The target is a DUF3168 domain-containing protein from Rothia, and the sequence here may be just one domain of it. The site is a patch of helices and neighbouring loops, with a few hydrophobic residues set among polar ones.

Target sequence: MIVTKYLAALIKGLGLVPVSTVSAAKVPERFIFYQVVGANPLPSQSATVSERVSVNISAIAPRRAEAEADLQQVLQALTDSYEFDVSHAGASPSYLEVTALPVLLPAVSAADLSKQAYQYTMTATLIFQT

The binder is a nanobody (VHH), starting from: EVQLLESGGGEVQPGGSLRLSCAASGFTLSSYNMSWYRQAPGKQREWVSVIASSGKTDYAESVKGRFTISRDNAKNTLYLQMSSLRAEDTAVYYCVRLLHPSSGKYYGGLYYWGQGTLVTVKP

The predicted pose of the binder on its target:
């Protein structure tokens, strides 16, 4: 819950388009898709629950260089948010680990050949404290 | 060299208005995504608003409907029009240049931050 609001605000703050679900009505040509791929409660030392949340973050764009640059901007923003305690949607991570650096996925991963798209993806693990 | 100089901060009563300015030099402002951030005393810096190079704007929920980001490309200046100000809007406001949106280059660079301008909303 916190992670999805945080990521949406972080991506918007870069002037990029966040997408957490794909709408059948319209798909943007250039966007950042993010999805939670794991959430684990930390061993409790208090009544407050902290979660280690793993997320996949993908940049999709019509040009390879755009997808690469957009994902690198997200990586930089995550790093700055952690290192300089910059909040988005009222939160900042107390922990950041980039568990998979940005990599290019094959161009044919686009669902429609008439709309070729490039995709870079990364994986990060975040902890939020309330 | 890249410089961002904020101005227009000051003291204002609740419900009042201020317009912040950010004079940019060393780059073409309209070629970059630009943001405003703020930091209240004892709190984290938080995102406020963005204007993309395309002109598309977006806002944090806490300021939506009260703040308007804009730019004047001829003056190379970014603005934040603030209205219906509340005590919780008291903060140092920062102008921020983000990474270039259409670069074919892979960057490890940092954002450029201005020095900030103080806005105080008196009770």
């Amino acid at each position: 819950m916190i992670v999805t609001k945080y990521l949406a605000a972080l991506i918007k703050g870069l002037g990029l388009v966040p997408v957490s679900t794909v709408s059948a009505a319209k798909v943007p040509e250039r966007f950042i898709f993010y999805q939670v791929v794991g959430a684990n409660p930390l061993p409790s030392q208090s009544a407050t629950v902290s979660e280690r949340v793993s997320v996949n973050i993908s940049a999709i764009a019509p040009r390879r260089a755009e997808a690469e640059a957009d994902l690198q901007q997200v990586l930089q923003a995550l790093t700055d948010s952690y290192e300089f305690d910059v909040s988005h949607a009222g939160a900042s991570p107390s922990y950041l680990e980039v568990t998979a650096l940005p990599v290019l996925l094959p161009a044919v991963s686009a669902a429609d050949l008439s709309k070729q798209a490039y995709q870079y993806t990364m994986t990060a693990t975040l902890i939020f404290q309330t | 060299e890249v410089q961002l100089l904020e101005s227009g901060g000051g003291e204002v009563q609740p419900g009042g208005s201020l317009r912040l300015s950010c004079a940019a030099s060393g780059f073409t402002l309209s070629s970059y995504n630009m943001s405003w951030y703020r930091q209240a005393p004892g709190k984290q810096r938080e995102w406020v608003s963005v204007i993309a190079s395309s002109g598309k704007t977006d806002y944090a929920e806490s300021v939506k409907g009260r703040f308007t980001i804009s730019r004047d490309n001829a003056k190379n200046t970014l603005y934040l029009q603030m209205s219906s100000l509340r005590a919780e809007d008291t903060a140092v406001y920062y102008c921020v240049r983000l990474l270039h949106p259409s670069s074919g280059k892979y960057y490890g660079g940092l954002y450029y931050w201005g020095q900030g301008t103080l806005v105080t909303v008196k009770p």

Every structure and outcome here is computed, and none has been measured. Numbering runs sequentially along each chain, without an antibody scheme.

In the starting model, the nanobody's framework does much of the work. Its Tyr37, Gln44, Arg45 and Trp47 engage the target loop around Ser87, partly through backbone hydrogen bonds. Binder Asn33, Ser35, Val50, Asp58 and Leu98 gather around target Lys12 to Gly15, while Leu99 and Tyr111 of CDR3 rest against target Gln73 and Ala77.

## Candidate 1: p.Gly109Ser

With p.Gly109Ser installed in CDR3, the nanobody is predicted to be a far superior binder. The glycine only grazes target Gln76, whereas serine hydrogen bonds to target Asp80. A small hydroxyl donor suits a carboxylate, which plausibly explains the gain. Binder Tyr111 also picks up a hydrogen bond to target Ser81, although binder Lys64 moves near the similarly charged target Lys12. This becomes the best design so far.

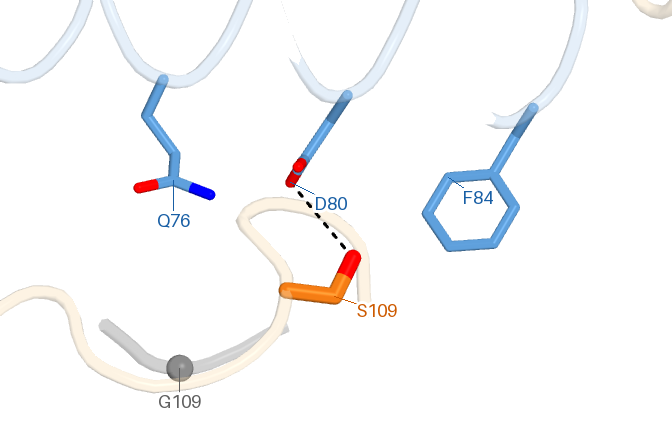
Close-up of p.Gly109Ser by target Gln76, Asp80 and Phe84, with the old binder laid onto the new pose (old side chain gray, new orange, target residues blue). Throughout, dashed lines are the polar contacts of just the one model drawn; only those that persist from model to model count as bonds in the text.

## Candidate 2: p.Gly104Ile

Try p.Gly104Ile, and binding drops sharply, per model. This CDR3 glycine has no stable target contact, while isoleucine lies against target Gln72 and Gln73. Binder Ser35 and Val50 gain contacts too, but Pro101 loses target Gln73 and Tyr106 loses target Gln76. The branched side chain may win its place at the expense of the rest of the loop. The candidate is set aside.

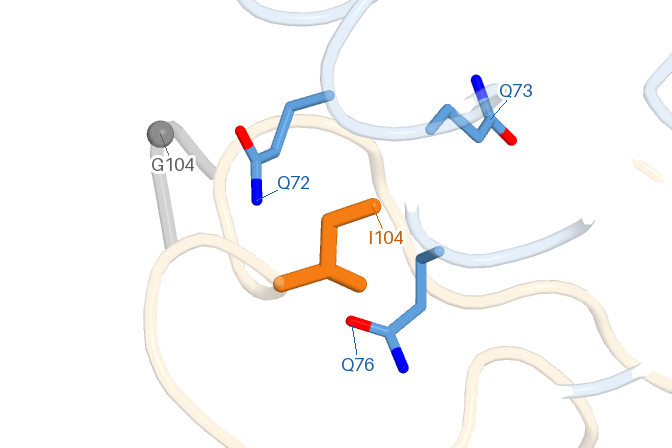
Close-up of p.Gly104Ile by target Gln72, Gln73 and Gln76, with the old binder laid onto the new pose.

## Candidate 3: p.Ser103Glu/p.Gly104Ile

For predicted binding, p.Ser103Glu/p.Gly104Ile is beneficial. Binder position 103 makes no lasting target contact as either residue, and Ile104 now settles against target Gln76. Binder Val50 gains target Gly15, and Tyr111 trades its bond to target Ser81 for packing against Val86. Binder Gln44 loses its bond to target Asp85, and Tyr106 leaves target Gln76.

Only Glu103 separates this from candidate 2, so it appears to change how the loop accommodates isoleucine, though no direct contact shows how. Both substitutions join Ser109 in the best design so far.

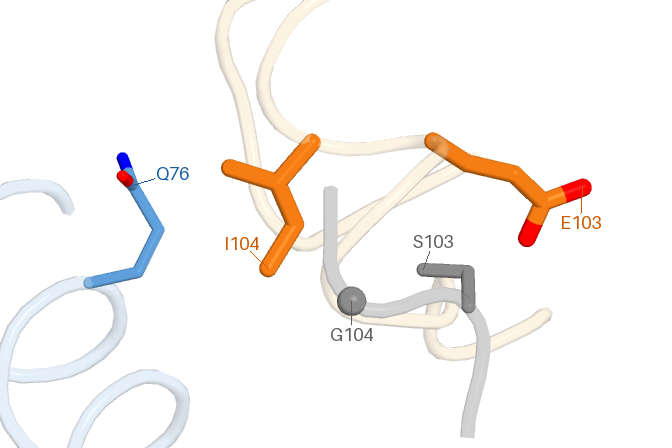
Close-up of p.Ser103Glu/p.Gly104Ile by target Gln76, with the old binder laid onto the new pose.

## Candidate 4: p.Val50Ile

With p.Val50Ile in CDR2, the nanobody is expected to be an equivalent binder. Valine covers target Gly13 and Gly15, and isoleucine covers Gly13 and Leu14, apparently an even trade. A new salt bridge between binder Glu61 and target Lys12 brings no clear advantage. Val50 stays.

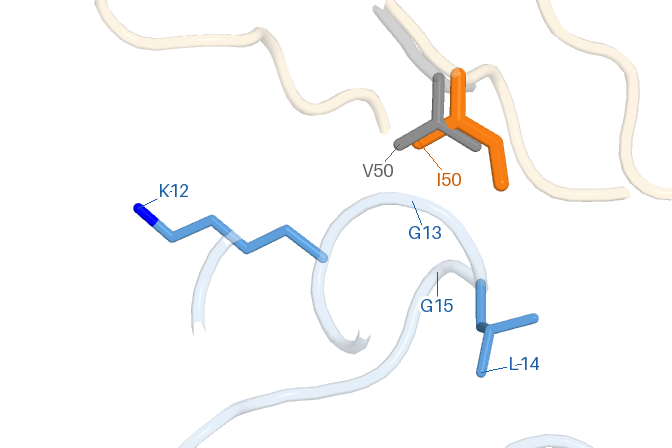
Close-up of p.Val50Ile beside target Lys12, Gly13, Leu14 and Gly15.

## Candidate 5: p.Pro101Thr/p.Gly108Leu

Try p.Pro101Thr/p.Gly108Leu in CDR3, and modelled binding drops. Proline sits against target Ala69 and Gln73, whereas threonine meets Gln72. Leu108 makes a backbone hydrogen bond to target Gln76, which glycine only brushes, but binder Tyr111 loses target Val86. Removing both a rigid proline and a flexible glycine could reshape the loop, and neither change can be blamed alone. Neither is kept.

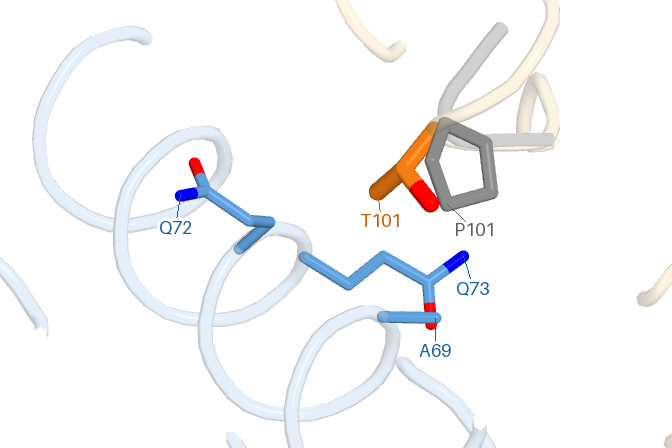
Close-up of p.Pro101Thr with target Ala69, Gln72 and Gln73.

## Candidate 6: p.Lys56Phe/p.Ser109Tyr

For computed binding, p.Lys56Phe/p.Ser109Tyr is neutral. In CDR2, a lysine skimming target Leu16 and Val17 becomes a ring resting on Gly15. Tyr109 gives up serine's bond to target Asp80 and only brushes that residue and Gln76. The binder's Gly108 backbone gains a bond to target Gln76, and Tyr111 swaps target Val86 for Ser81. Gains may be offsetting losses, so neither substitution is shown to be harmless alone. The pair is not carried forward.

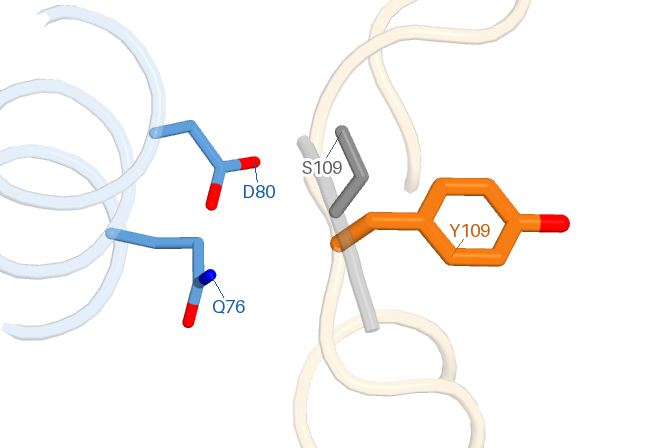
Close-up of p.Ser109Tyr near target Gln76 and Asp80.

## Candidate 7: p.Leu98Phe

With p.Leu98Phe installed, the nanobody is predicted to be a far inferior binder. Leu98, at the base of CDR3, makes a hydrophobic contact with target Leu14. The variant cannot be placed reliably on the target, so there are no new contacts to read. A larger, flat ring may fit poorly where leucine nestles. Leu98 stays.

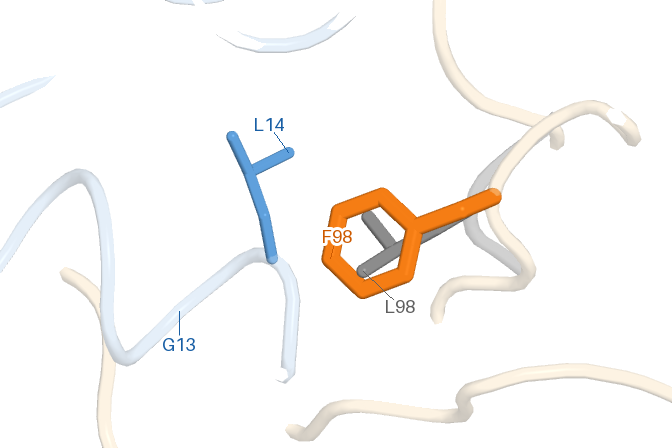
Close-up of p.Leu98Phe beside target Gly13 and Leu14.

## Candidate 8: p.Leu110Asn/p.Tyr111Phe

Try p.Leu110Asn/p.Tyr111Phe in CDR3, and binding falls, per model. Leu110 lies against target Leu14 and Ala77 and bonds through its backbone to Asp80, while asparagine offers only a backbone bond to Gln76. The pose shifts, and the binder's ring at 111 moves from target Asp80 and Val86 to Leu14, Gln73, Gln76 and Ala77, perhaps filling the space leucine vacates. Binder Arg45 loses a backbone bond to target Ser87, and Pro101 loses Gln73. Both substitutions are dropped.

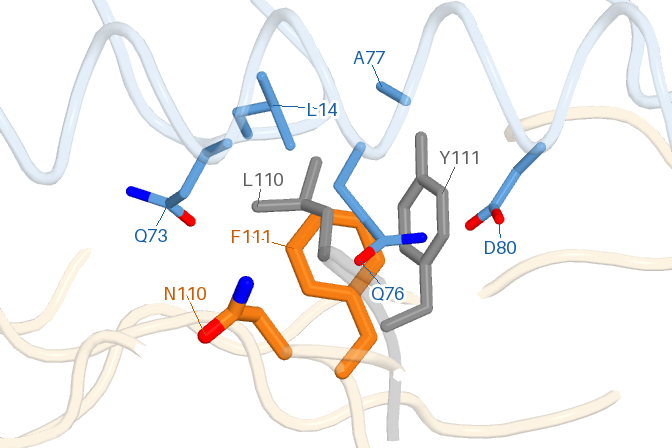
Close-up of p.Leu110Asn/p.Tyr111Phe by target Leu14, Gln73, Gln76, Ala77 and Asp80, with the old binder laid onto the new pose.

## Candidate 9: p.Ile104Gly

For predicted binding, the reversion p.Ile104Gly is detrimental. Glycine cannot replace isoleucine's contact with target Gln76. Binder Tyr37 also loses its bond to target His88, and Pro101 and Tyr111 lose packing, despite some gains elsewhere. Glu103 is still present, so it does not account for candidate 3 alone, and the two residues seem to work together. Ile104 stays.

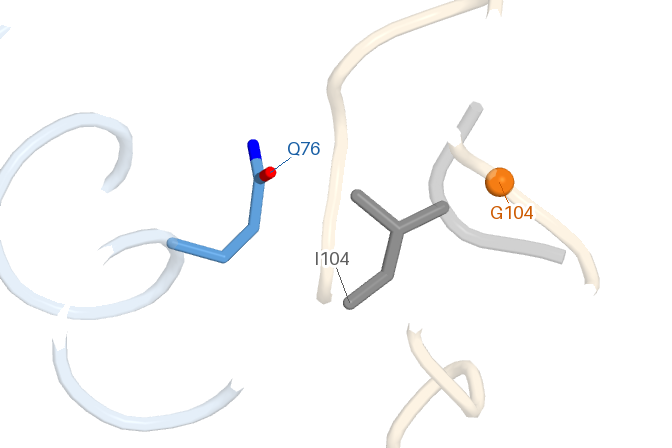
Close-up of p.Ile104Gly next to target Gln76.

## Candidate 10: p.Leu98Ser

With p.Leu98Ser in place, the nanobody is expected to be a much poorer binder. No dependable pose emerges, but a small polar side chain presumably cannot cover target Leu14 as leucine does. Taken with the phenylalanine result, this suggests that both shape and hydrophobicity matter here. Leucine is retained.

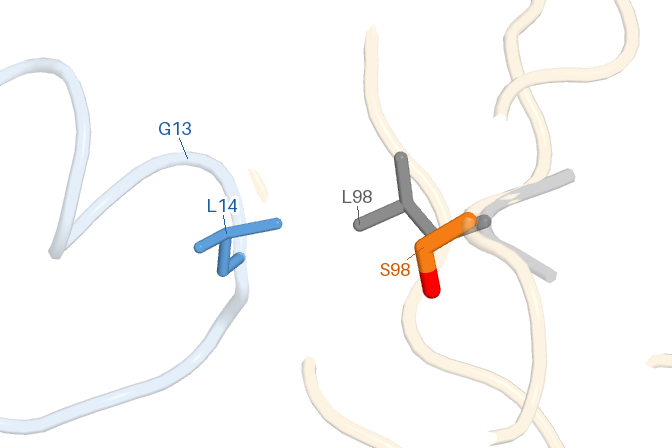
Close-up of p.Leu98Ser beside target Gly13 and Leu14.

## Candidate 11: p.Val50Glu/p.Ile104Tyr

Try p.Val50Glu/p.Ile104Tyr, and modelled binding plunges, leaving no trustworthy pose. Glutamate could be burying a charge where valine covers target Gly13 and Gly15, or tyrosine could be too bulky for isoleucine's spot on target Gln76. The effects cannot be separated, and neither substitution is kept.

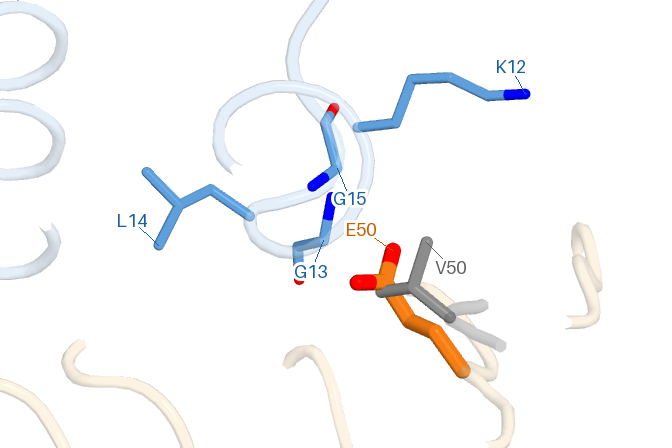
Close-up of p.Val50Glu with target Lys12, Gly13, Leu14 and Gly15.

## Candidate 12: p.Asp58Ile/p.Ile104His

For computed binding, p.Asp58Ile/p.Ile104His is severely detrimental. Asp58 of CDR2 rests against target Lys12, where a negative charge is probably welcome. Isoleucine removes that charge, while histidine at 104 replaces the aliphatic contact with target Gln76 by a polar ring. The complex is too uncertain to show which matters more, and both are discarded.

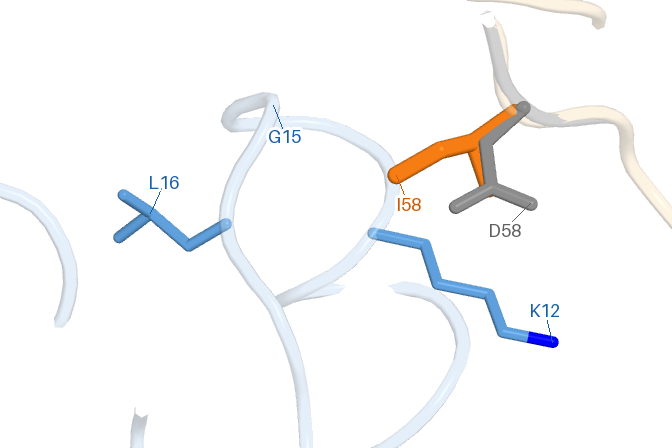
Close-up of p.Asp58Ile by target Lys12, Gly15 and Leu16, with the variant laid onto the earlier design's pose.

## Candidate 13: p.Ala52Thr

With p.Ala52Thr in CDR2, the model gives an equivalent binder. Threonine sits against target Gly15, which alanine hardly reaches, and binder Trp113 gains target Val86. There seems to be room for a slightly larger residue, but no reward for it. Ala52 stays.

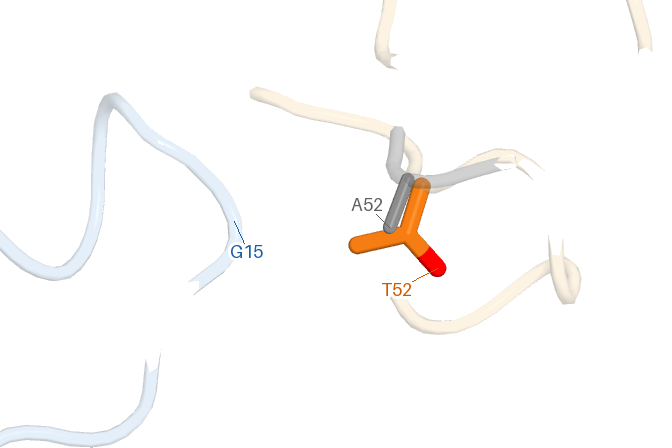
Close-up of p.Ala52Thr next to target Gly15.

## Candidate 14: p.Ser109Asp/p.Tyr111Ile

Try p.Ser109Asp/p.Tyr111Ile, and predicted binding drops steeply, with no credible pose to inspect. Aspartate would put a negative charge where serine bonds to target Asp80, and isoleucine removes the ring lying across target Asp80 and Val86. Repulsion and lost packing are both plausible causes. Neither substitution goes forward.

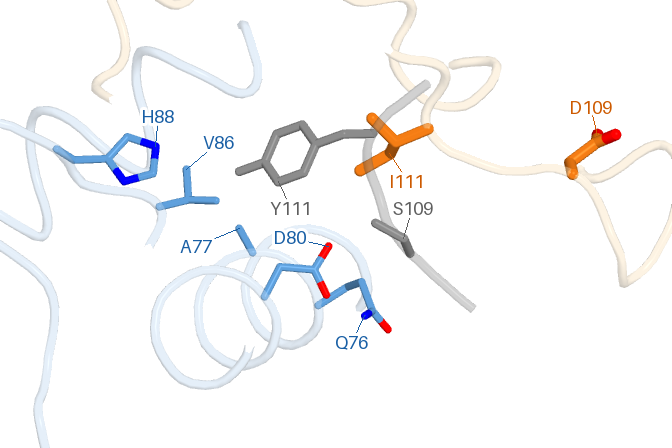
Close-up of p.Ser109Asp/p.Tyr111Ile by target Gln76, Ala77, Asp80, Val86 and His88, with the variant laid onto the earlier design's pose.

## Candidate 15: p.Gly108Gln

For modelled binding, p.Gly108Gln is neutral. The CDR3 glycine skims target Gln76 and Asp80, while glutamine makes a backbone bond to Gln76. Binder Ile104 slides from target Gln76 to Gln73, Trp113 gains a contact, and Val50 and Pro101 lose some packing. This looks like a reshuffle without net benefit, and Gly108 stays.

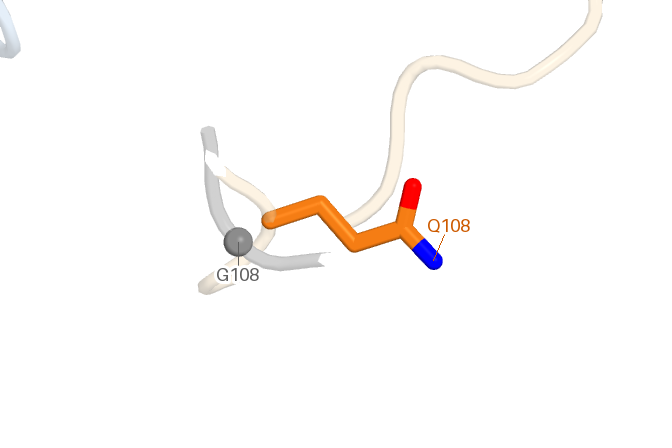
Close-up of p.Gly108Gln, with no target residue near enough to be drawn.

## Candidate 16: p.Ser109Gly

With the reversion p.Ser109Gly installed, the nanobody is predicted to be an inferior binder. The hydrogen bond to target Asp80 gives way to glancing contact with Gln76 and Asp80. Binder Leu110 gains target Gln76, but Tyr111 loses Val86. This supports the idea that the hydroxyl still helps alongside Glu103 and Ile104. Ser109 stays.

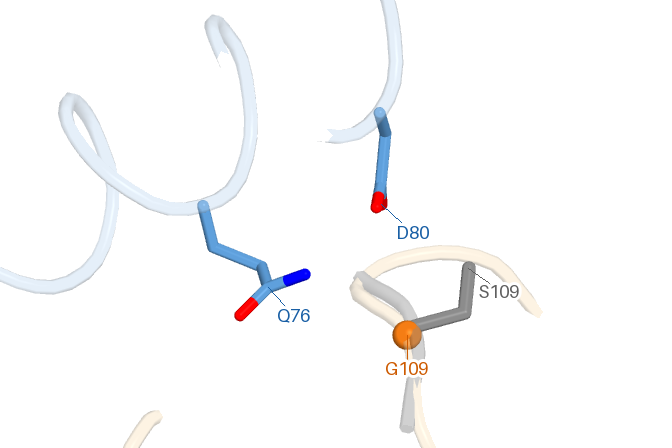
Close-up of p.Ser109Gly near target Gln76 and Asp80.

## Candidate 17: p.Ile104Pro/p.Tyr111Gly

Try p.Ile104Pro/p.Tyr111Gly, and binding drops heavily, per model. Neither new residue holds a contact, so their predecessors' packing against target Gln76, Asp80 and Val86 is gone. Binder Ser109 also loses its bond to target Asp80, and Tyr37 and Trp47 lose contacts with target His88. New hydrogen bonds elsewhere apparently cannot compensate. The two substitutions' shares are unclear, and neither is kept.

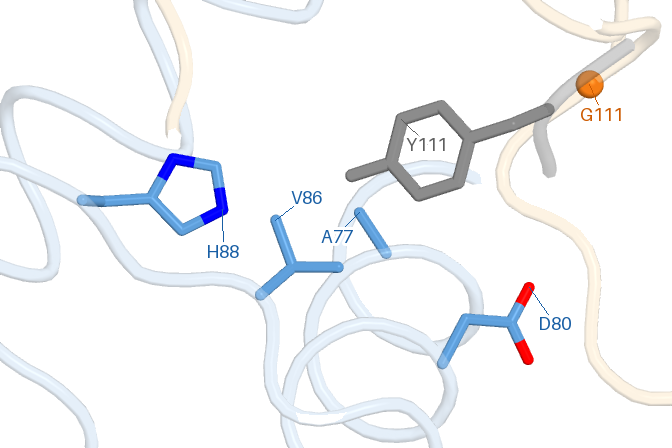
Close-up of p.Tyr111Gly with target Ala77, Asp80, Val86 and His88.

## The final design and what this target wants

The overall best is candidate 3, carrying p.Ser103Glu/p.Gly104Ile/p.Gly109Ser. It is predicted to bind far better than the start, with a confidently modelled interface.

Final sequence: EVQLLESGGGEVQPGGSLRLSCAASGFTLSSYNMSWYRQAPGKQREWVSVIASSGKTDYAESVKGRFTISRDNAKNTLYLQMSSLRAEDTAVYYCVRLLHPSEIKYYGSLYYWGQGTLVTVKP

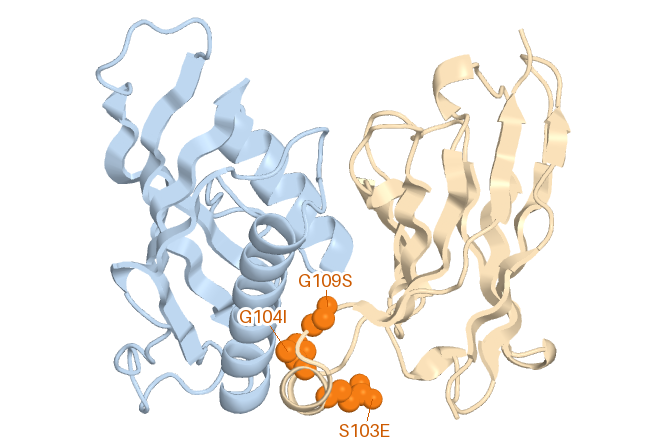
The whole final complex, with the target pale blue, the binder pale orange and the side chains that differ from the start as orange spheres.

The predictions favor aliphatic side chains against target Leu14, most clearly binder Leu98 and probably Leu110. They also favor a small hydrogen bond donor at 109 facing target Asp80, and Ile104 against target Gln76, provided Glu103 accompanies it. Binder Pro101, Tyr111 and Asp58 look worth keeping, though each is changed only in a pair. Framework Tyr37, Gln44, Arg45 and Trp47 hold the target's Ser87 loop in the model, but are never varied.

Binder position 50 accepts valine or isoleucine, and larger residues at 52 or 108 bring no predicted gain. The models argue against phenylalanine or serine at 98 and, less directly, against acidic residues at 50 or 109 and removal of the ring at 111. They favor judging each new contact by what it costs the rest of CDR3.